The target is a bacterial resolvase domain.

Target sequence: MARIGYARVSSVGQSLGTQIAKLAACDKIYQETQSGTTAKRPQLAACLEYLREGDTLVVTRLDRLARSTYHLCQIAAELTRKQVDLHVLDQQINTHDATGRLVFHMLGAIAQFETELRAERQMDGIRLGSRLWET

Starting nanobody, numbered sequentially along the chain: QVQLVESGGGLVQAGGSLRLSCAASGFIFSTAFMHWYRQAPGKEREWVAAIDSGGGGTHYADSVKGRFTISRDNAKNTVYLQMNSLKPEDTAVYYCNVAVLQDDGTYDIYWGQGTQVTVSA

This is the structural model for those sequences.
Amino acid sequence: MARIGYARVSSVGQSLGTQIAKLAACDKIYQETQSGTTAKRPQLAACLEYLREGDTLVVTRLDRLARSTYHLCQIAAELTRKQVDLHVLDQQINTHDATGRLVFHMLGAIAQFETELRAERQMDGIRLGSRLWET
Amino acid sequence: QVQLVESGGGLVQAGGSLRLSCAASGFIFSTAFMHWYRQAPGKEREWVAAIDSGGGGTHYADSVKGRFTISRDNAKNTVYLQMNSLKPEDTAVYYCNVAVLQDDGTYDIYWGQGTQVTVSA
């Protein structure tokens, strides 16, 4: 069971040292250093792919992990499917305790509901556009 | 290969002082973020102090601010922790720690073996 850290800093970078220090108890740290102009997070994608059942994803704050409630819910749903725990150091959220598990499951449920709504909308769009994609 | 060797631990009375050293090798010391952690019996490891690669950025846990000072000597590849006004709750194994940036943009984490600090009442 591994503890995998994820750190994200803006181009201003002033908090990097503190994040790395707090995450240095982890087995490995994925770092995103992004300007404020890009939405892509290749290190987060790699981190989520690396995580296995029984691992724990560790971040200092939720806003390092997700830029929106929607994105947070998507990440929570993925972690739930992989049976990966979440530990948010500065916000005292840890899925190893009952309160942390409740918050985490609620986020996962919200994400699943949104996924079902998107699938319904995508199926409608696929029906309209299927003539364009038929080979 | 990365090596970290802590020294300077021992038994000290409350109110006393100790200076820990961590000798490092196997990575580019001058560009690395160096950290001290500690682990008391039955507790999880906790972060104590950090120093940026240039030595100008130092950071401390609230529990040690004003009492502990982290420093580094790049010529000797050594990081120090000066611990003053020691309290019994500072009793722990103290670990030197480094995060080394890899080519793939991740940090690999390395730990020393630890040095015991015991503060008697």
């Amino acid at each position: 069971m591994a503890r995998i850290g994820y750190a994200r800093v803006s181009s201003v970078g002033q908090s990097l040292g503190t994040q790395i220090a707090k995450l240095a108890a982890c087995d490995k740290i994925y770092q995103e250093t992004q300007s404020g102009t890009t939405a892509k997070r290749p290190q987060l994608a790699a981190c989520l792919e690396y995580l296995r059942e029984g691992d724990t994803l560790v971040v200092t704050r939720l806003d390092r992990l997700a830029r929106s409630t929607y994105h947070l819910c998507q990440i929570a749903a993925e972690l739930t499917r992989k049976q990966v725990d979440l530990h948010v150091l500065d916000q005292q959220i840890n899925t190893h305790d009952a309160t942390g598990r409740l918050v985490f499951h609620m986020l996962g449920a919200i994400a699943q509901f949104e996924t079902e709504l998107r699938a319904e909308r995508q199926m409608d769009g696929i029906r309209l556009g299927s003539r364009l994609w038929e080979t | 290969q990365v090596q970290l060797v802590e020294s300077g631990g021992g038994l000290v009375q409350a109110g006393g002082s100790l200076r820990l050293s961590c000798a490092a090798s196997g990575f580019i010391f001058s560009t690395a973020f160096m950290h001290w952690y500690r682990q008391a019996p039955g507790k999880e490891r906790e972060w104590v102090a950090a120093i940026d690669s240039g030595g100008g950025g130092t950071h401390y846990a609230d529990s040690v601010k004003g009492r502990f000072t982290i420093s580094r000597d790049n010529a000797k590849n050594t990081v120090y922790l000066q611990m003053n006004s020691l309290k019994p709750e500072d009793t722990a194994v103290y670990y030197c720690n480094v995060a080394v940036l890899q080519d793939d943009g991740t940090y690999d984490i390395y730990w020393g073996q630890g040095t015991q600090v015991t503060v008697s009442a």

All structures and binding effects described here are computed predictions, not laboratory measurements.

## Variant 1

The mutation is I to V at position 109, a CDR3 residue resting against target A24 and I29. It is expected to reduce affinity sharply. No reliable binding pose emerges, suggesting that even one methyl group matters to the fit here.

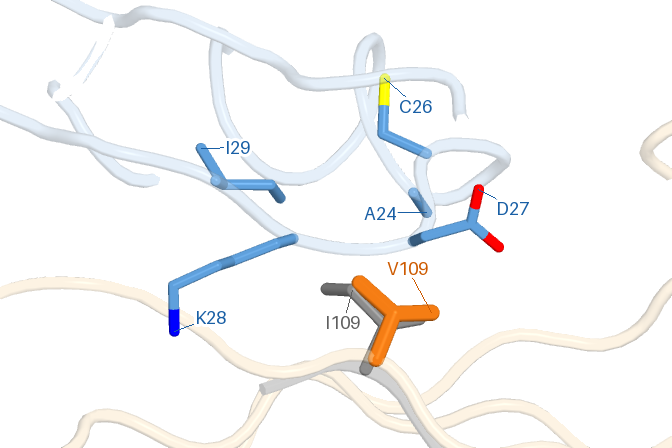
I to V at position 109 near target A24 and I29, with the old side chain gray, the new one orange and target residues blue. Dashes in these pictures mark polar contacts in a single prediction; the text counts only contacts that most of the models share.

## Variant 2

CDR3 takes D to E at position 104 and Y to W at position 107. D104 makes a backbone hydrogen bond to target Q43; Y107 touches target I20, I29 and Q31, hydrogen bonding to Q31 and pairing backbones with I29. A large loss of affinity is expected. The complex cannot be modelled confidently; tryptophan may be too bulky, but neither mutation is tested alone.

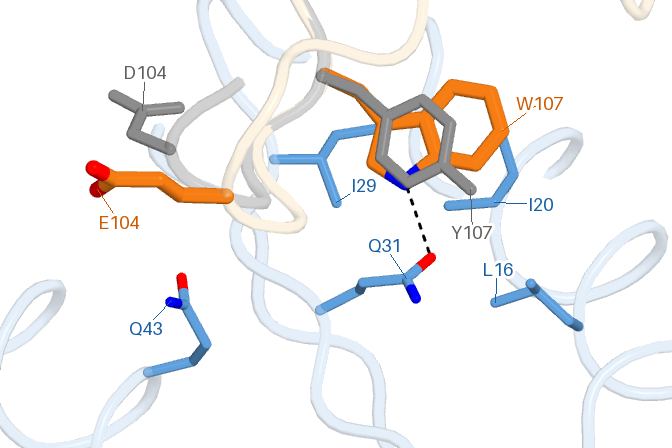
D to E at position 104 and Y to W at position 107, with target I20, I29, Q31 and Q43.

## Variant 3

I to N at position 109 replaces the side chain lying against target A24 and I29. This is expected to reduce affinity greatly. The pose becomes uncertain, plausibly because a polar amide suits these nonpolar neighbours poorly.

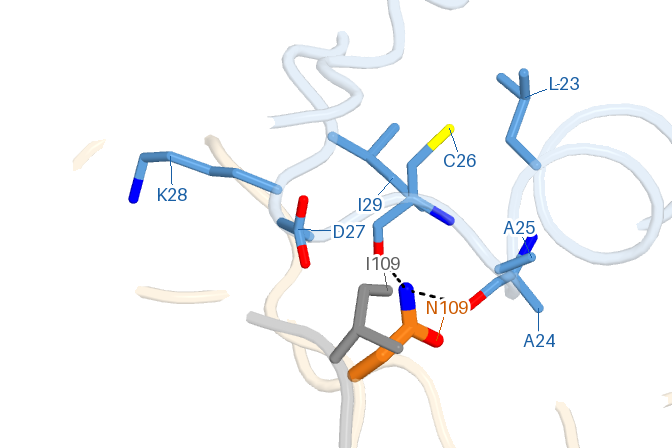
I to N at position 109, beside target L23 through I29.

## Variant 4

This variant pairs H to F at position 35 (CDR1) with G to R at position 105 (CDR3). H35 sits against target helix residues A21 and A24, while G105 grazes target Q31 and Q43. Expected affinity falls steeply. Either larger side chain could crowd the interface, though there is no dependable pose to show it.

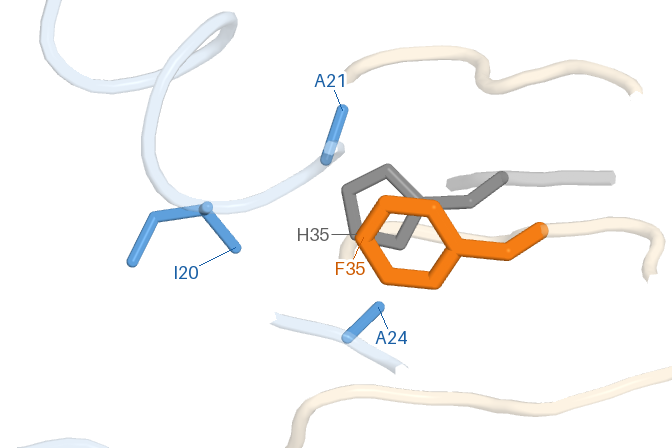
H to F at position 35, with target I20, A21 and A24.

## Variant 5

Y to D at position 107 replaces the ring lying across target I20, I29 and Q31. The mutation is expected to reduce affinity severely. No convincing complex forms in the model, probably because a short, charged side chain cannot cover the two isoleucines.

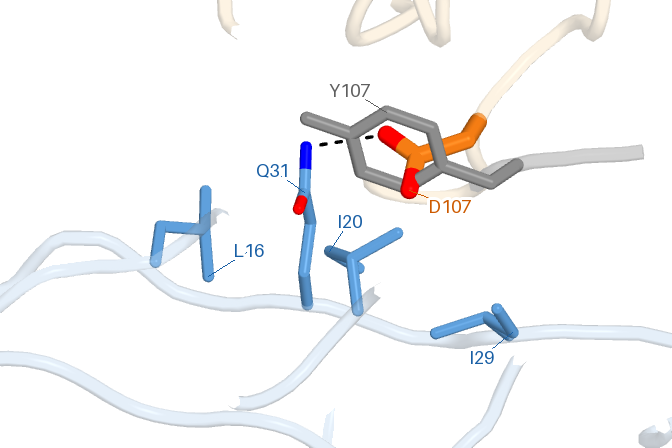
Y to D at position 107, with target I20, I29 and Q31.

## Variant 6

I to T at position 28 (CDR1) accompanies Y to F at position 107. Binder I28 has no lasting target contact, whereas Y107 covers target I20, I29 and Q31. The pair is expected to enhance affinity and becomes the parent. F107 keeps those contacts and the backbone bond with I29, losing the hydrogen bond to Q31. The hydroxyl thus appears dispensable, although either mutation could supply the gain.

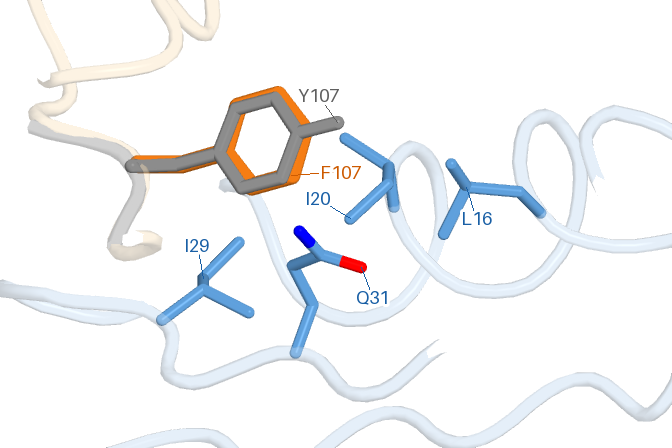
Y to F at position 107, with target I20, I29 and Q31.

## Variant 7

CDR1 receives A to G at position 32 and F to Y at position 33. A32 makes no consistent contact, and F33 leans on target G17 and I20. Affinity is expected to rise, and both mutations carry forward. Y33 touches the same residues and G32 remains unengaged, so the contacts do not explain the gain.

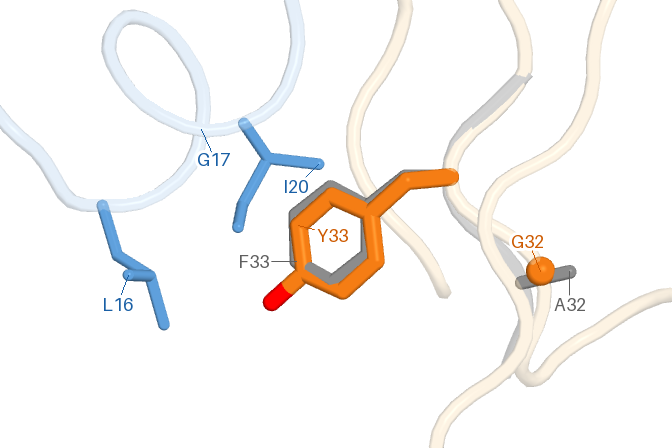
A to G at position 32 and F to Y at position 33, with target L16, G17 and I20.

## Variant 8

N to V at position 97 changes a CDR3 residue that hydrogen bonds to the backbone of target A24. It is expected to reduce affinity markedly. The nanobody has no reliable placement, perhaps because valine's side chain cannot supply that bond.

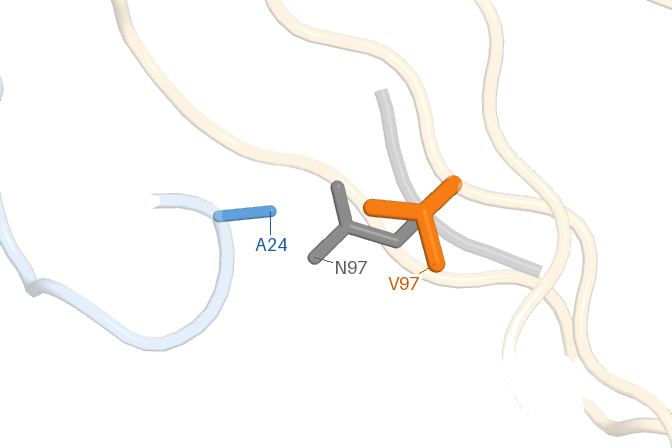
N to V at position 97, beside target A24.

## Variant 9

V to A at position 100 trims a CDR3 residue with no persistent target contact. This is expected to enhance affinity, and the variant becomes the parent. A100 also stays off the target, but binder I109 gains contacts with target C26 and D27, while binder H59 loses its hydrogen bond to target T18. The smaller residue may help indirectly by letting the loop settle differently.

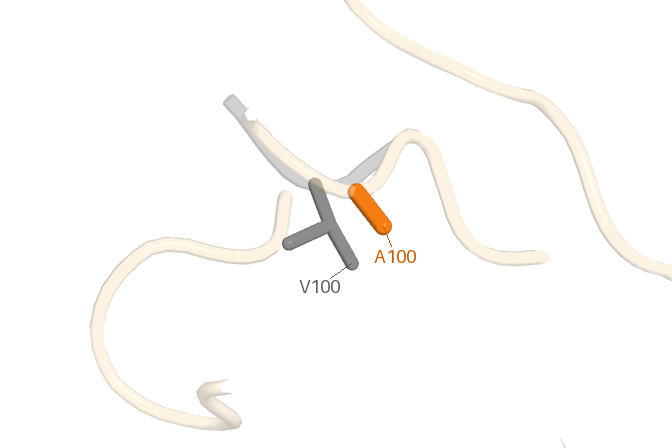
V to A at position 100, with no target residue near enough to draw.

## Variant 10

The mutations are Y to I at position 33 and A to W at position 50 (CDR2). Y33 meets target G17 and I20, and A50 just brushes target A21. Together they are expected to reduce affinity greatly. W50 reaches target G17, T18 and A21, while I33 retains only I20. The added contacts apparently cannot offset losing the ring, though tryptophan may carry its own cost.

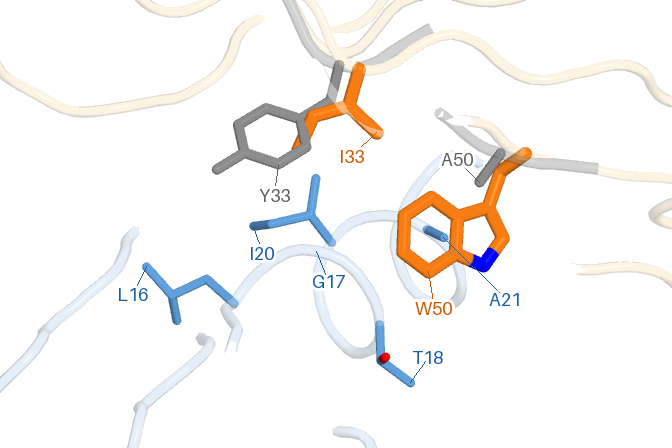
Y to I at position 33 and A to W at position 50, with target G17, T18, I20 and A21.

## Variant 11

CDR2 takes G to S at position 57 and H to L at position 59. G57 has no stable contact, and H59 skims target G17 and T18. Expected affinity is essentially unchanged, so the parent stays. L59 rests on T18, S57 remains unengaged, and binder I109 gains a backbone bond with target D27, evidently to little net effect.

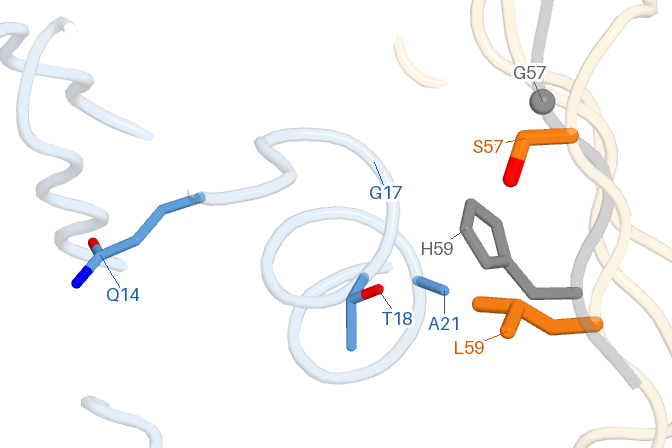
G to S at position 57 and H to L at position 59, with target G17 and T18.

## Variant 12

Y to I at position 33, now alone, replaces the ring against target G17 and I20. A steep drop in affinity is expected. No trustworthy pose results, and this mutation is damaging without W50. A branched side chain probably covers the helix less well than a flat ring.

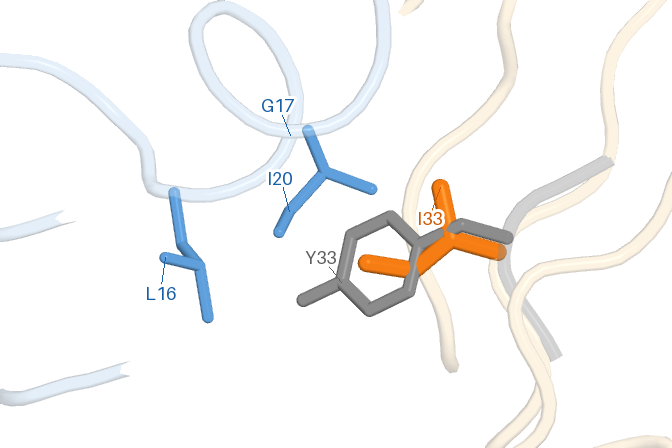
Y to I at position 33, with target L16, G17 and I20.

## Variant 13

In CDR3, A to G at position 99 joins I to L at position 109. A99 lightly touches target I20, while I109 nestles against target A24, C26, D27 and I29. The pair is expected to reduce affinity strongly. The pose is unresolved; leucine's different branching or glycine's flexibility could be responsible.

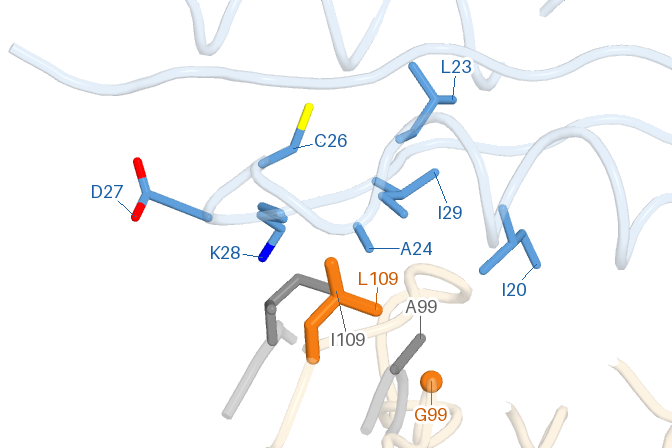
A to G at position 99 and I to L at position 109, with target I20, A24 and I29.

## Variant 14

This variant combines G to S at position 105 with F to L at position 107. G105 makes a backbone hydrogen bond to target Q31, and F107 covers target I20, I29 and Q31. Affinity is expected to fall sharply. L107 keeps the same partners, and S105 pairs backbones with Q31 and touches target Q43. However, binder T106 loses its hydrogen bond to target K28, and binder I109 loses target C26, suggesting a shifted loop.

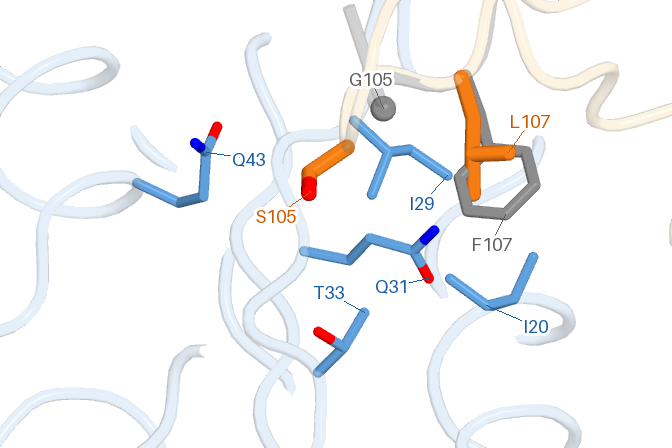
G to S at position 105 and F to L at position 107, with target I20, I29, Q31 and Q43.

## Variant 15

G to D at position 57 comes with G to L at position 105. G57 lacks a regular partner, while G105 bonds through its backbone to target Q31. These mutations are expected to reduce affinity greatly. D57 stays unengaged; L105 pairs backbones with Q31 and touches target Q43. Binder T106 again loses its bond to target K28, hinting that a side chain at 105 disturbs the loop, although no variant isolates this.

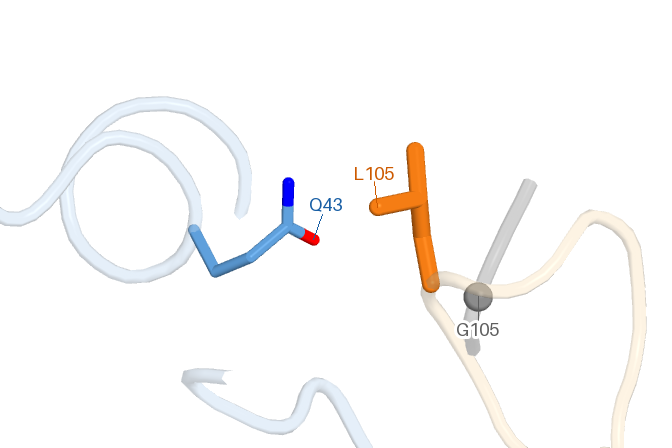
G to L at position 105, beside target Q43.

## Variant 16

Y to Q at position 33 is paired with D to Y at position 108 (CDR3). Y33 contacts target G17 and I20, and D108 forms a salt bridge with target K28. Much weaker binding is expected. No pose is well defined, and losing either the ring or the charge pair could explain that.

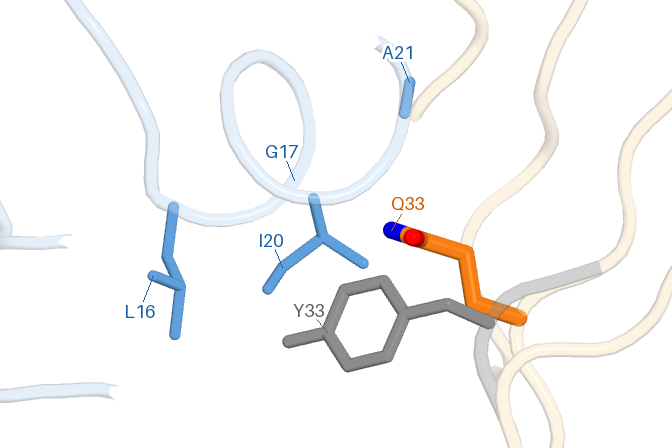
Y to Q at position 33, with target G17, I20 and A21.

## Variant 17

Y to L at position 33 puts an aliphatic side chain where the ring meets target G17 and I20. It is expected to reduce affinity substantially. L33 keeps I20 but loses G17, suggesting that hydrophobicity alone cannot replace a ring lying over the glycine.

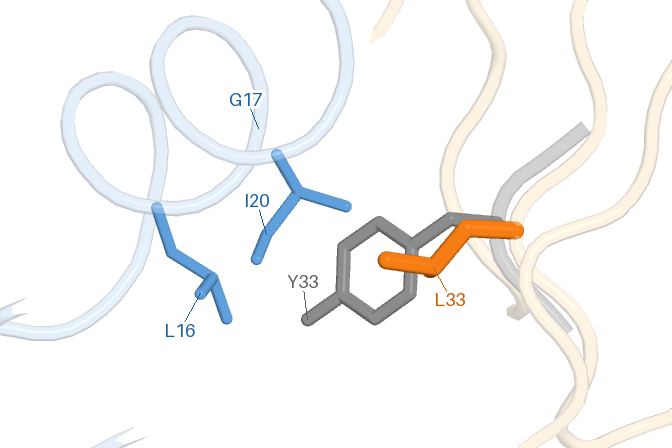
Y to L at position 33, with target L16, G17 and I20.

## What the predictions favor

The best design is variant 9, with far better predicted binding than the start. It carries I to T at position 28, A to G at position 32, F to Y at position 33, V to A at position 100 and Y to F at position 107.

Final sequence: QVQLVESGGGLVQAGGSLRLSCAASGFTFSTGYMHWYRQAPGKEREWVAAIDSGGGGTHYADSVKGRFTISRDNAKNTVYLQMNSLKPEDTAVYYCNVAALQDDGTFDIYWGQGTQVTVSA

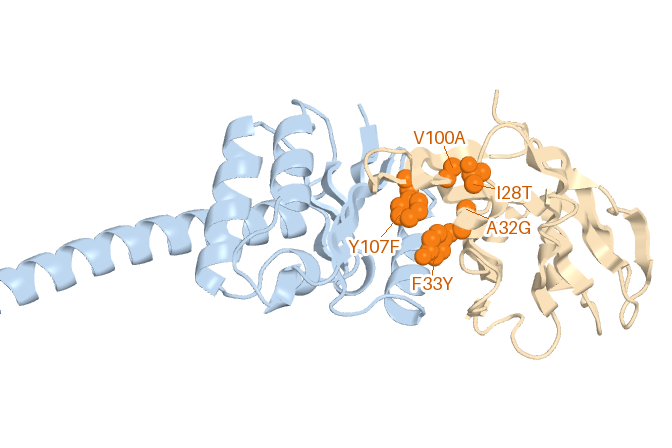
The final complex, with the target pale blue, the binder pale orange and side chains that differ from the start as orange spheres.

Along the target helix, the predictions favor an aromatic ring at binder position 33 over G17 and I20, and asparagine at 97 bonding to the backbone of A24. Binder H35 and framework residues Y37, W47 and W111 complete this face around target A21, A24 and A25, though the framework positions are untested.

Along the target strand from K28 to Q31, they favor a CDR3 with F107 pairing backbones with target I29 and I109 supplying a close hydrophobic fit. Binder T106 and D108 give target K28 polar and acidic partners, and glycine appears safest at 105. Away from the interface, alanine is preferred to valine at 100.

The predictions argue against nonaromatic residues at 33 or 107, shorter or polar residues at 109, and assuming that extra contacts mean tighter binding.